# Designing a nanobody against archaeal ribosomal protein uL18

The target is uL18, a protein of the large ribosomal subunit in Archaea: MARAKGPKYESAFRRRRENKTNFAKRLALVKSGLPRMVIRRGSTSLVVQFVKYSEKGDKVIAGANSAALKKFKWAPRANVPTAYLTGLYAGRLAKKNGVKEFVLDMGLYAPVKNSVAFAAQKGALDSGLSASHGEGLTDEGRISGTHIEAYAKSLDESEYKKRFSSYLRDGFKPRDFVSHFKASKEAILKEA

The starting binder is a nanobody: EVQLVESGGGLVEAGGSLRLSCVASGLTFSVFEMAWFRQVPGQEREFVSHIDANGGSTYYADSVKGRFTISRDNAKNAMYLQMNELKPDDTAVYYCAAAPPLTWDLPKASEYDFWGQGTQVTVSS

Computed backbone of the complex, before any changes:
């Protein structure tokens, strides 16, 4: 169960009003009857799932862990490009299971973490699905990793190897980040 | 050596305005994401605002949204915070912070590699 990021102990008046607002948003999402796209972030990984409400709990229609992106020669990290590619892959799997339209369910996550959610949503849209409540705003350069590549190119060789040692051990070259991204995106679209 | 130097703090009456500046050296400023944090003694640093490397995306804490505007000038290696409609609750030491674009959880202070020494903003009632 995801824990809300806000304070747990509030005045009765404030707590009731805030809970009422969150309940109404969740109820509207469930009443839509559409699969809900849920993003769960761990410390180093992401999970994107498409779920359908039932009285016995949410049923997962399709989903993907960012670790699965390794088979597409991607080095998954807790970043925006990985969130996009995970959403793209999960969306392709969902499409195979009959999903055509979905709603993004951000729950109680803070707005900054929602930039990962919006990147995953963009990935699902690019997989061929439609969002019923419109798209969140995302920066295409952050999605493709253009600014990570620019940072990697700005470092001298010593700093580059130090700061990106984990990527380099995985055989991933951050100075070619956008090329890696495009190749993995194409591989995902080809398989699914 | 990376240095971030804040300026523009001071004493101002409630409802007034201040403009903070942060000048950076020792890094390739245009590839760094920048933020303002603030701190009241005895409390943790509080996120105020963030701006991406090219200035295209900004984000604000709810407590300052609509009153504060973050901006940057990459040619001058500088970031700014325009603070309008100041309230006594805005009294704090304001810090400039810089992070490489390696993660997405930017409101957390632990995401920022480099910090200035801070500038005091005091809002009297």
């Amino acid at each position: 169960m995801a824990r809300a990021k806000g304070p747990k102990y509030e005045s009765a008046f404030r707590r009731r009003r805030e809970n009422k607002t969150n309940f109404a948003k969740r109820l509207a999402l469930v009443k839509s009857g559409l699969p809900r796209m849920v993003i769960r972030r761990g410390s180093t990984s992401l999970v994107v799932q498409f779920v359908k409400y039932s009285e016995k709990g949410d049923k997962v229609i399709a989903g993907a862990n960012s670790a699965a992106l390794k088979k597409f020669k991607w080095a998954p990290r807790a970043n925006v490009p990985t969130a996009y590619l995970t959403g793209l892959y999960a969306g392709r799997l969902a499409k195979k299971n009959g999903v055509k339209e979905f709603v993004l369910d951000m729950g109680l996550y803070a707005p900054v973490k929602n930039s990962v959610a919006f990147a995953a949503q963009k990935g699902a849209l690019d997989s061929g699905l439609s969002a019923s409540h419109g798209e969140g705003l995302t920066d295409e350069g952050r999605i493709s990793g253009t600014h990570i590549e620019a940072y990697a190119k700005s470092l001298d060789e010593s700093e580059y190897k130090k700061r990106f040692s984990s990527y380099l051990r995985d055989g991933f070259k951050p100075r070619d980040f956008v090329s890696h991204f495009k190749a993995s995106k194409e591989a995902i679209l080809k398989e699914a | 050596e990376v240095q971030l130097v804040e300026s523009g703090g001071g004493l101002v009456e409630a409802g007034g305005s201040l403009r903070l500046s942060c000048v950076a050296s020792g890094l390739t400023f245009s590839v760094f994401e920048m933020a303002w944090f603030r701190q009241v003694p005895g409390q943790e640093r509080e996120f105020v605002s963030h701006i991406d490397a090219n200035g295209g995306s900004t984000y604000y804490a709810d407590s300052v949204k609509g009153r504060f505007t973050i901006s940057r000038d990459n040619a001058k290696n500088a970031m700014y915070l325009q603070m309008n409609e100041l309230k006594p609750d805005d009294t704090a030491v304001y810090y400039c912070a810089a992070a490489p674009p390696l993660t997405w959880d930017l409101p957390k202070a632990s995401e920022y590699d480099f910090w200035g020494q801070g500038t005091q903003v005091t809002v009297s009632s």

Residues are numbered sequentially along each chain, without an antibody numbering scheme.

The target offers a helical surface bearing His147, Ala150, Tyr151 and Ser154, which the binder's CDR1 and CDR3 loops cover. Target Arg41, Arg142 and Arg163 form salt bridges with binder Asp105, Glu33 and Asp113, respectively, while CDR2 lies near target Val112 and Asp139.

All structures and binding effects here, however plausible, are computed rather than measured. Each trial mutates the best design so far, and only improvements carry forward.

## Trial 1: Met34 to Leu, Leu102 to Phe

Do these mutations make the nanobody a weaker binder?

Result: Yes, it is predicted to be weaker. Met34 in CDR1 has no stable contact, while Leu102 in CDR3 rests against target Tyr151 and Phe164. A rigid ring may fit poorly there, but the variant cannot be placed reliably.

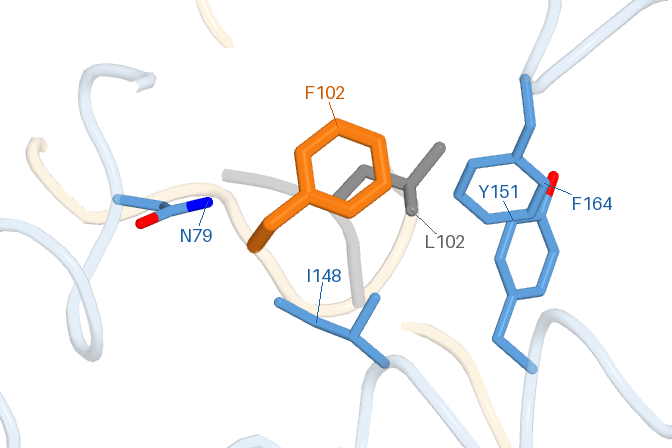
Leu102 to Phe near target Tyr151 and Phe164, with the old side chain gray, the new one orange and target residues blue. Dashes in these pictures mark polar contacts in a single prediction; the text follows the consensus of the predictions, so the two can differ.

## Trial 2: Val31 to Ala, Leu106 to Ile

For binding, is this variant an upgrade or a downgrade?

Result: A large predicted downgrade. Val31 in CDR1 sits against target Ala150, Tyr151 and Ser154, whereas Leu106 in CDR3 only grazes target Val112. The new binding position is uncertain, but alanine plausibly covers too little of the helix.

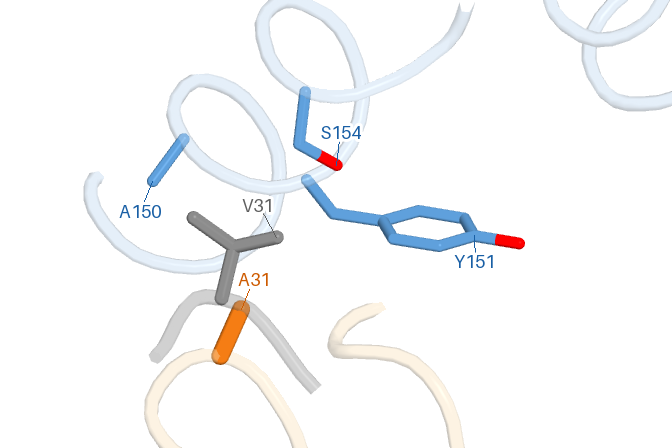
Val31 to Ala beside target Ala150, Tyr151 and Ser154.

## Trial 3: Glu33 to Met, Pro101 to Lys, Pro107 to Thr

Which binds more tightly, this triple variant or the best design so far?

Result: The best design so far, by a wide computed margin. Methionine cannot keep Glu33's salt bridge to target Arg142. CDR3 also gives up Pro101, against target His147 and Tyr151, and Pro107, against target Val112. No dependable pose emerges to help separate these effects.

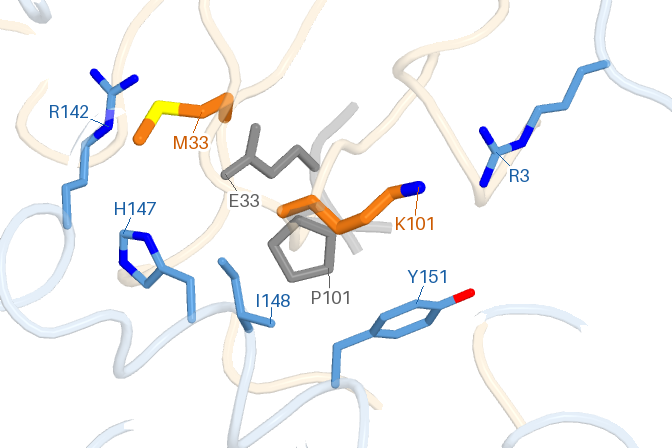
Pro101 to Lys and Glu33 to Met near target Arg142, His147 and Tyr151.

## Trial 4: Phe32 to Tyr, Pro100 to Ser

Does this pair of mutations hurt binding?

Result: Yes, predicted binding suffers greatly. Phe32 in CDR1 and Pro100 in CDR3 both lean on target Tyr151. Each replacement adds a hydroxyl, which may suit packing against an aromatic ring less well, though the new contacts are unresolved.

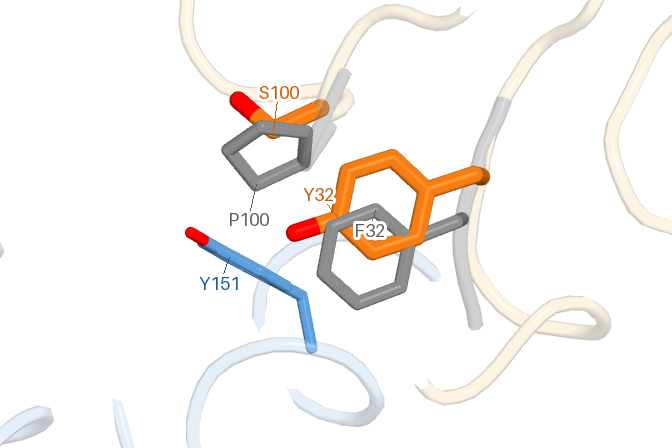
Pro100 to Ser and Phe32 to Tyr around target Tyr151.

## Trial 5: Pro100 to Tyr, Pro101 to Val, Leu102 to Tyr

Briefly, what does rewriting this CDR3 stretch do to binding?

Result: It severely impairs modelled binding. All three original residues meet target Tyr151. Removing two prolines probably loosens the loop, and two tyrosines may crowd it; the variant has no trustworthy placement.

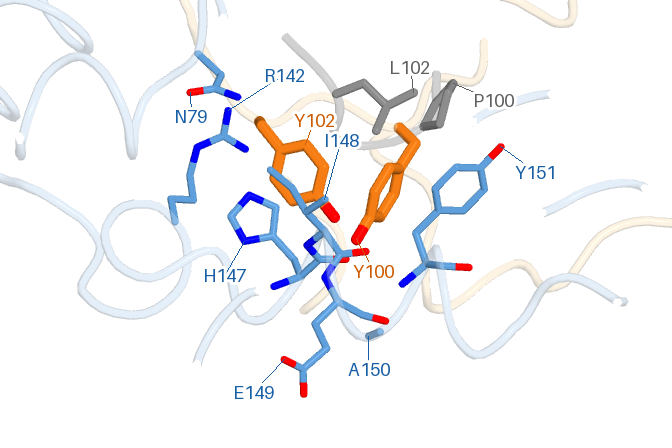
Leu102 to Tyr and Pro100 to Tyr, overlaid on the earlier pose near target His147 and Tyr151.

## Trial 6: Trp104 to Asp, Asp113 to Trp

Is this exchange within CDR3 beneficial, detrimental or neutral?

Result: Strongly detrimental in the prediction. Trp104 lies against target Arg41, Asn79 and Val116, and binder Asp113 pairs with target Arg163. The resulting geometry is unclear, but the exchange likely sacrifices both a broad packing surface and a salt bridge.

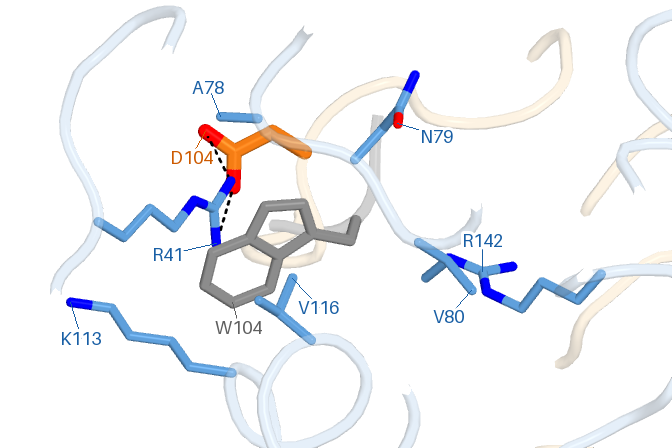
Trp104 to Asp among target Arg41, Asn79 and Val116.

## Trial 7: Asp52 to Thr, Asn54 to Ser

Do these CDR2 mutations make a weaker binder?

Result: No, a stronger one is predicted, and both carry forward. Asp52 holds a negative charge close to target Asp139. Neutral Thr52 instead hydrogen-bonds to that aspartate and nestles against target Arg142. Binder Ser54 bonds to the same aspartate, where Asn54 has no lasting contact.

The binder shifts, bringing its Ala53 against target His147, while its Ser57 and Asp105 gain hydrogen bonds to the target backbone at Asp139 and Ser115. Trading repulsion for hydrogen bonding is a likely explanation, though neither mutation is tested alone.

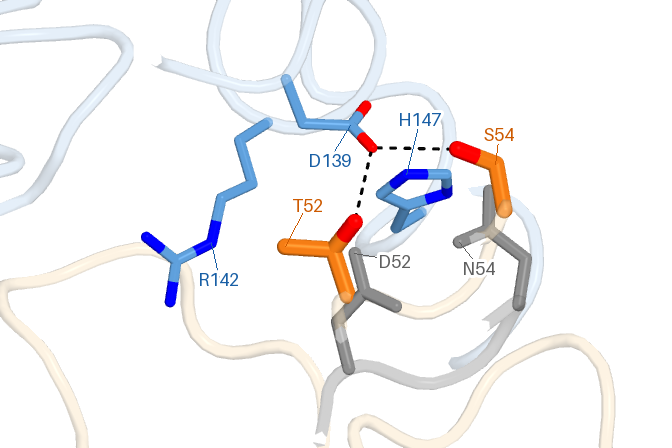
Asp52 to Thr and Asn54 to Ser beside target Asp139, Arg142 and His147.

## Trial 8: Phe32 to Tyr, Pro100 to Leu, Asp105 to Lys

Is this combination an upgrade or a downgrade?

Result: A steep downgrade in computed binding. Two partners of target Tyr151 change, and CDR3's Asp105, salt-bridged to target Arg41, becomes positive. Repulsion from that arginine and target Lys113 is plausible, although no reliable pose confirms it.

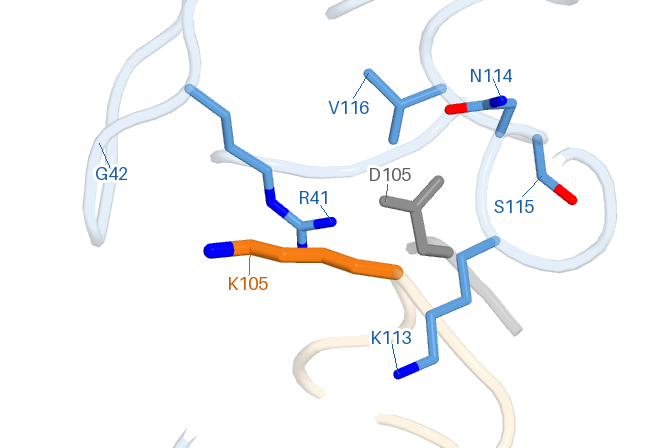
Asp105 to Lys, overlaid on the earlier pose near target Arg41 and Lys113.

## Trial 9: Tyr59 to Arg, Asp105 to Asn

Compare this variant with the best design so far: which binds more tightly?

Result: The best design so far is predicted to, by far. Asn105 merely brushes target Lys113, losing aspartate's salt bridge and backbone hydrogen bonds. In CDR2, Arg59 loses tyrosine's light contacts, and Thr52 and Ser57 also give up interactions. A new backbone hydrogen bond from binder Thr103 to target Arg142 apparently cannot compensate.

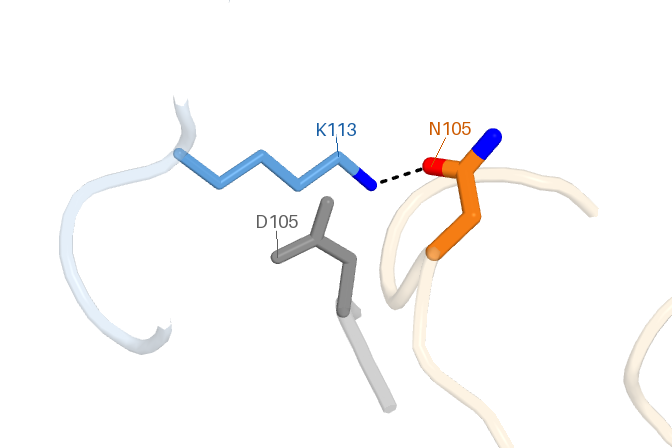
Asp105 to Asn near target Lys113, with the old binder overlaid on the new pose.

## Trial 10: Pro100 to Trp, Trp104 to His

Do these CDR3 mutations hurt binding?

Result: Yes, badly, according to the prediction. Tryptophan may be too bulky for proline's place against target Tyr151, while histidine offers target Arg41 and Asn79 a smaller ring. Where the variant sits remains uncertain.

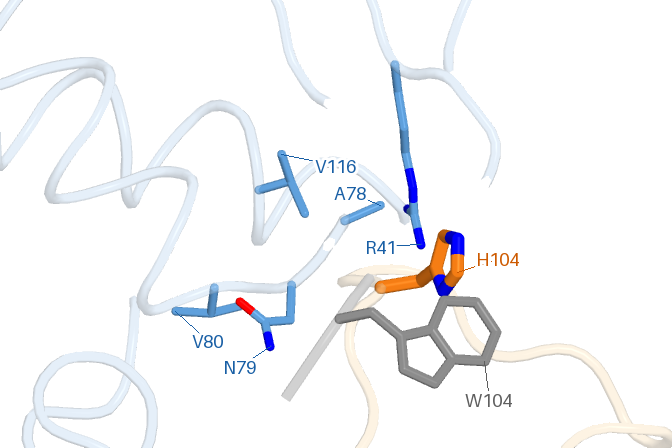
Trp104 to His, overlaid on the earlier pose near target Arg41 and Asn79.

## Trial 11: Glu33 to Trp, Pro107 to Leu

In short, how does this pair affect binding?

Result: It sharply impairs predicted binding. Trp33 still touches target Arg142 but cannot balance its charge as glutamate does. Leu107 skims target Lys113, where proline has no contact. The binder moves and sheds hydrogen bonds from Ser57 and Asp105, suggesting that extra bulk poorly replaces polar pairing.

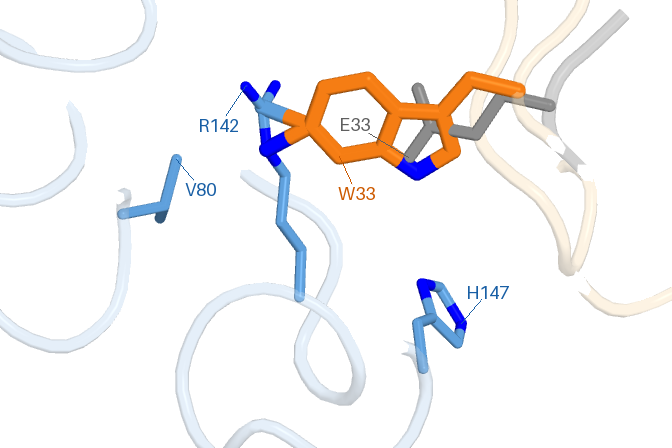
Glu33 to Trp beside target Val80, Arg142 and His147.

## Trial 12: Ser110 to Glu, Tyr112 to Leu

Which label fits this variant: beneficial, detrimental or neutral?

Result: Detrimental, with a large computed loss. Neither CDR3 position holds a steady target contact before or after. The pose changes, but the contacts do not explain the outcome.

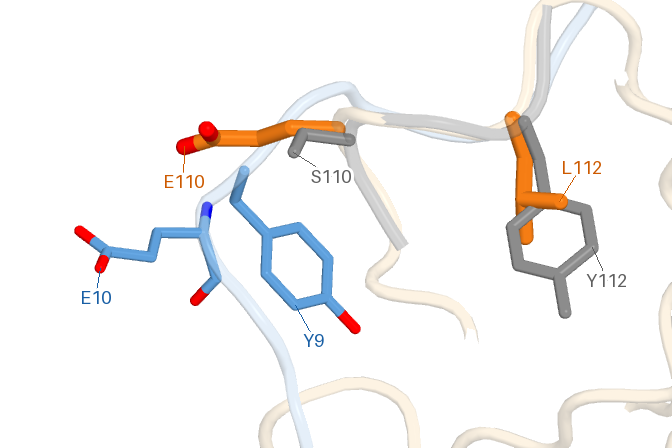
Ser110 to Glu and Tyr112 to Leu with target Tyr9 and Glu10, the old binder overlaid on the new pose.

## Trial 13: Thr103 to Val, Leu106 to Phe, Tyr112 to Phe

Do these CDR3 mutations weaken the binder?

Result: Yes, it is expected to be much weaker. Thr103 shares a backbone hydrogen bond with target Val80 and contacts target Arg142 and Ile148; binder Leu106 meets target Val112. Losing threonine's hydroxyl might unsettle this arrangement, but without a credible pose the cause stays open.

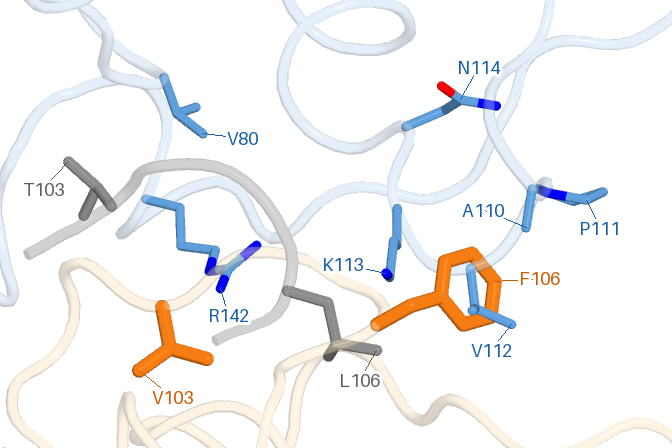
Thr103 to Val and Leu106 to Phe, overlaid on the earlier pose near target Val80, Val112 and Arg142.

## Trial 14: Leu102 to Ile, Asp105 to Thr

For binding, is this pair an upgrade or a downgrade?

Result: A predicted downgrade. In a shifted pose, Ile102 settles against target Tyr151 and Phe164, replacing leucine's glancing contacts. Thr105, however, only just reaches target Arg41. Losing aspartate's salt bridge and hydrogen bonds probably outweighs the added packing.

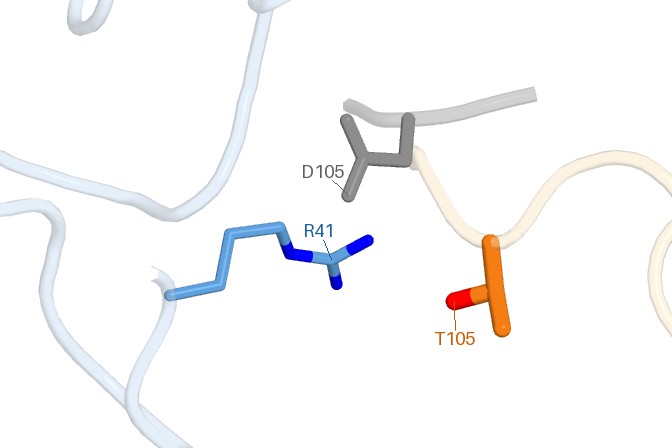
Asp105 to Thr near target Arg41, with the old binder overlaid on the new pose.

## Trial 15: Leu102 to Arg, Pro107 to Gly

Which holds the target more tightly, this variant or the best design so far?

Result: The prediction heavily favors the best design so far. Leu102 lightly touches target Asn79, Ile148 and Tyr151, while binder Pro107 has no stable partner. The variant cannot be positioned confidently; charge in a largely nonpolar spot, or glycine's flexibility, may be responsible.

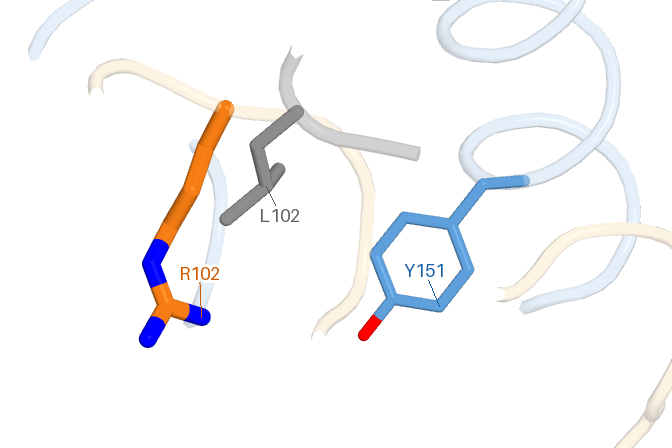
Leu102 to Arg beside target Tyr151.

## Trial 16: Thr52 to Gln, Ala53 to Val

Does enlarging these CDR2 side chains hurt binding?

Result: No, it helps modelled binding, and both mutations are kept. Gln52 stays against target Arg142 and binder Val53 against target His147. As the pose adjusts, binder Thr28 regains target Ser154, although binder positions 52 and 57 lose their hydrogen bonds to target Asp139. The larger side chains may fill the interface better.

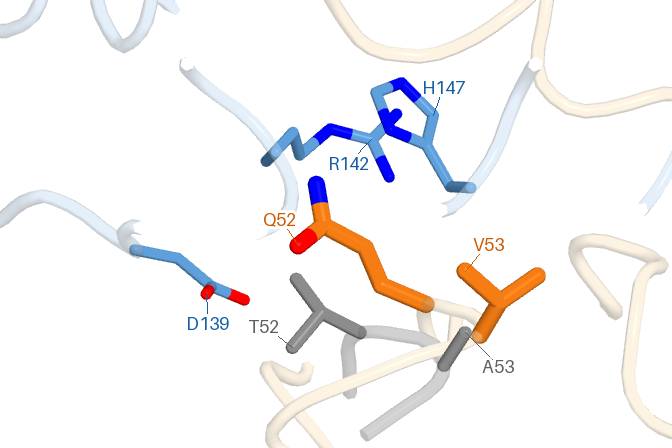
Thr52 to Gln and Ala53 to Val near target Asp139, Arg142 and His147.

## Trial 17: Phe32 to Tyr, Glu33 to Ala

Briefly, what do these CDR1 mutations do to binding?

Result: They greatly impair it in the prediction. Tyr32 preserves phenylalanine's contact with target Tyr151, but Ala33 loses the salt bridge to target Arg142, and the binder shifts. The missing charge is the likelier cause, consistent with the methionine and tryptophan variants.

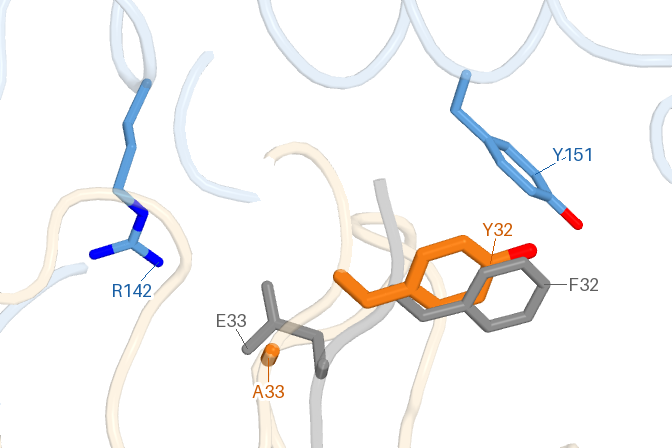
Phe32 to Tyr and Glu33 to Ala beside target Arg142 and Tyr151.

## Trial 18: Leu106 to Tyr, Pro107 to Thr, Glu111 to Ile

Is this CDR3 combination beneficial, detrimental or neutral?

Result: Beneficial for predicted binding, so all three are kept. None of the replaced residues steadily contacts the target in the preceding design. Afterwards the pose moves and only Tyr106 makes contact, faintly, with target Arg142, leaving the gain largely unexplained.

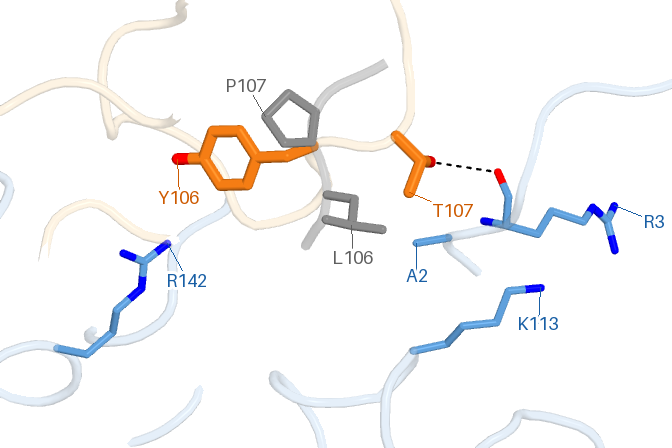
Pro107 to Thr and Leu106 to Tyr with target Lys113 and Arg142.

## The resulting design

The overall best design comes from trial 18: EVQLVESGGGLVEAGGSLRLSCVASGLTFSVFEMAWFRQVPGQEREFVSHIQVSGGSTYYADSVKGRFTISRDNAKNAMYLQMNELKPDDTAVYYCAAAPPLTWDYTKASIYDFWGQGTQVTVSS

It carries Asp52 to Gln, Ala53 to Val, Asn54 to Ser, Leu106 to Tyr, Pro107 to Thr and Glu111 to Ile. It is predicted to bind far better than the start, with moderate confidence in its interface.

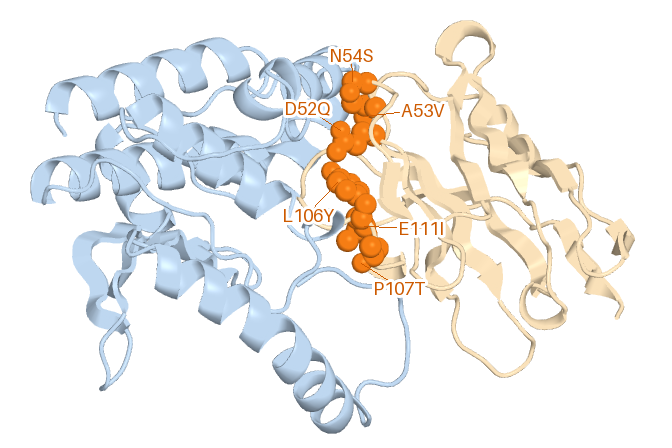
The final complex, with the target pale blue, the binder pale orange and changed side chains as orange spheres.

## What this target wants

The predictions favor nonpolar packing around target Tyr151, supplied by binder Val31, Phe32, Pro100, Pro101 and Leu102. They also favor a large aromatic, binder Trp104, against target Arg41, Leu46, Ala78, Asn79 and Val116, and acids at binder positions 33 and 113 facing target Arg142 and Arg163. Binder Asp105 looks worth keeping, since every variant replacing it fares worse, although its salt bridge is not among the final contacts.

In CDR2, the favored choices are neutral polar side chains at 52 and 54 and a small hydrophobic one at 53. Binder positions 106, 107 and 111 can accept change in some combinations.

Because mutations always come in groups, these preferences are inferences. The predictions nonetheless argue against placing an acid beside target Asp139, removing the acids that meet the target's arginines, shrinking binder Trp104, or adding charge or bulk around target Tyr151.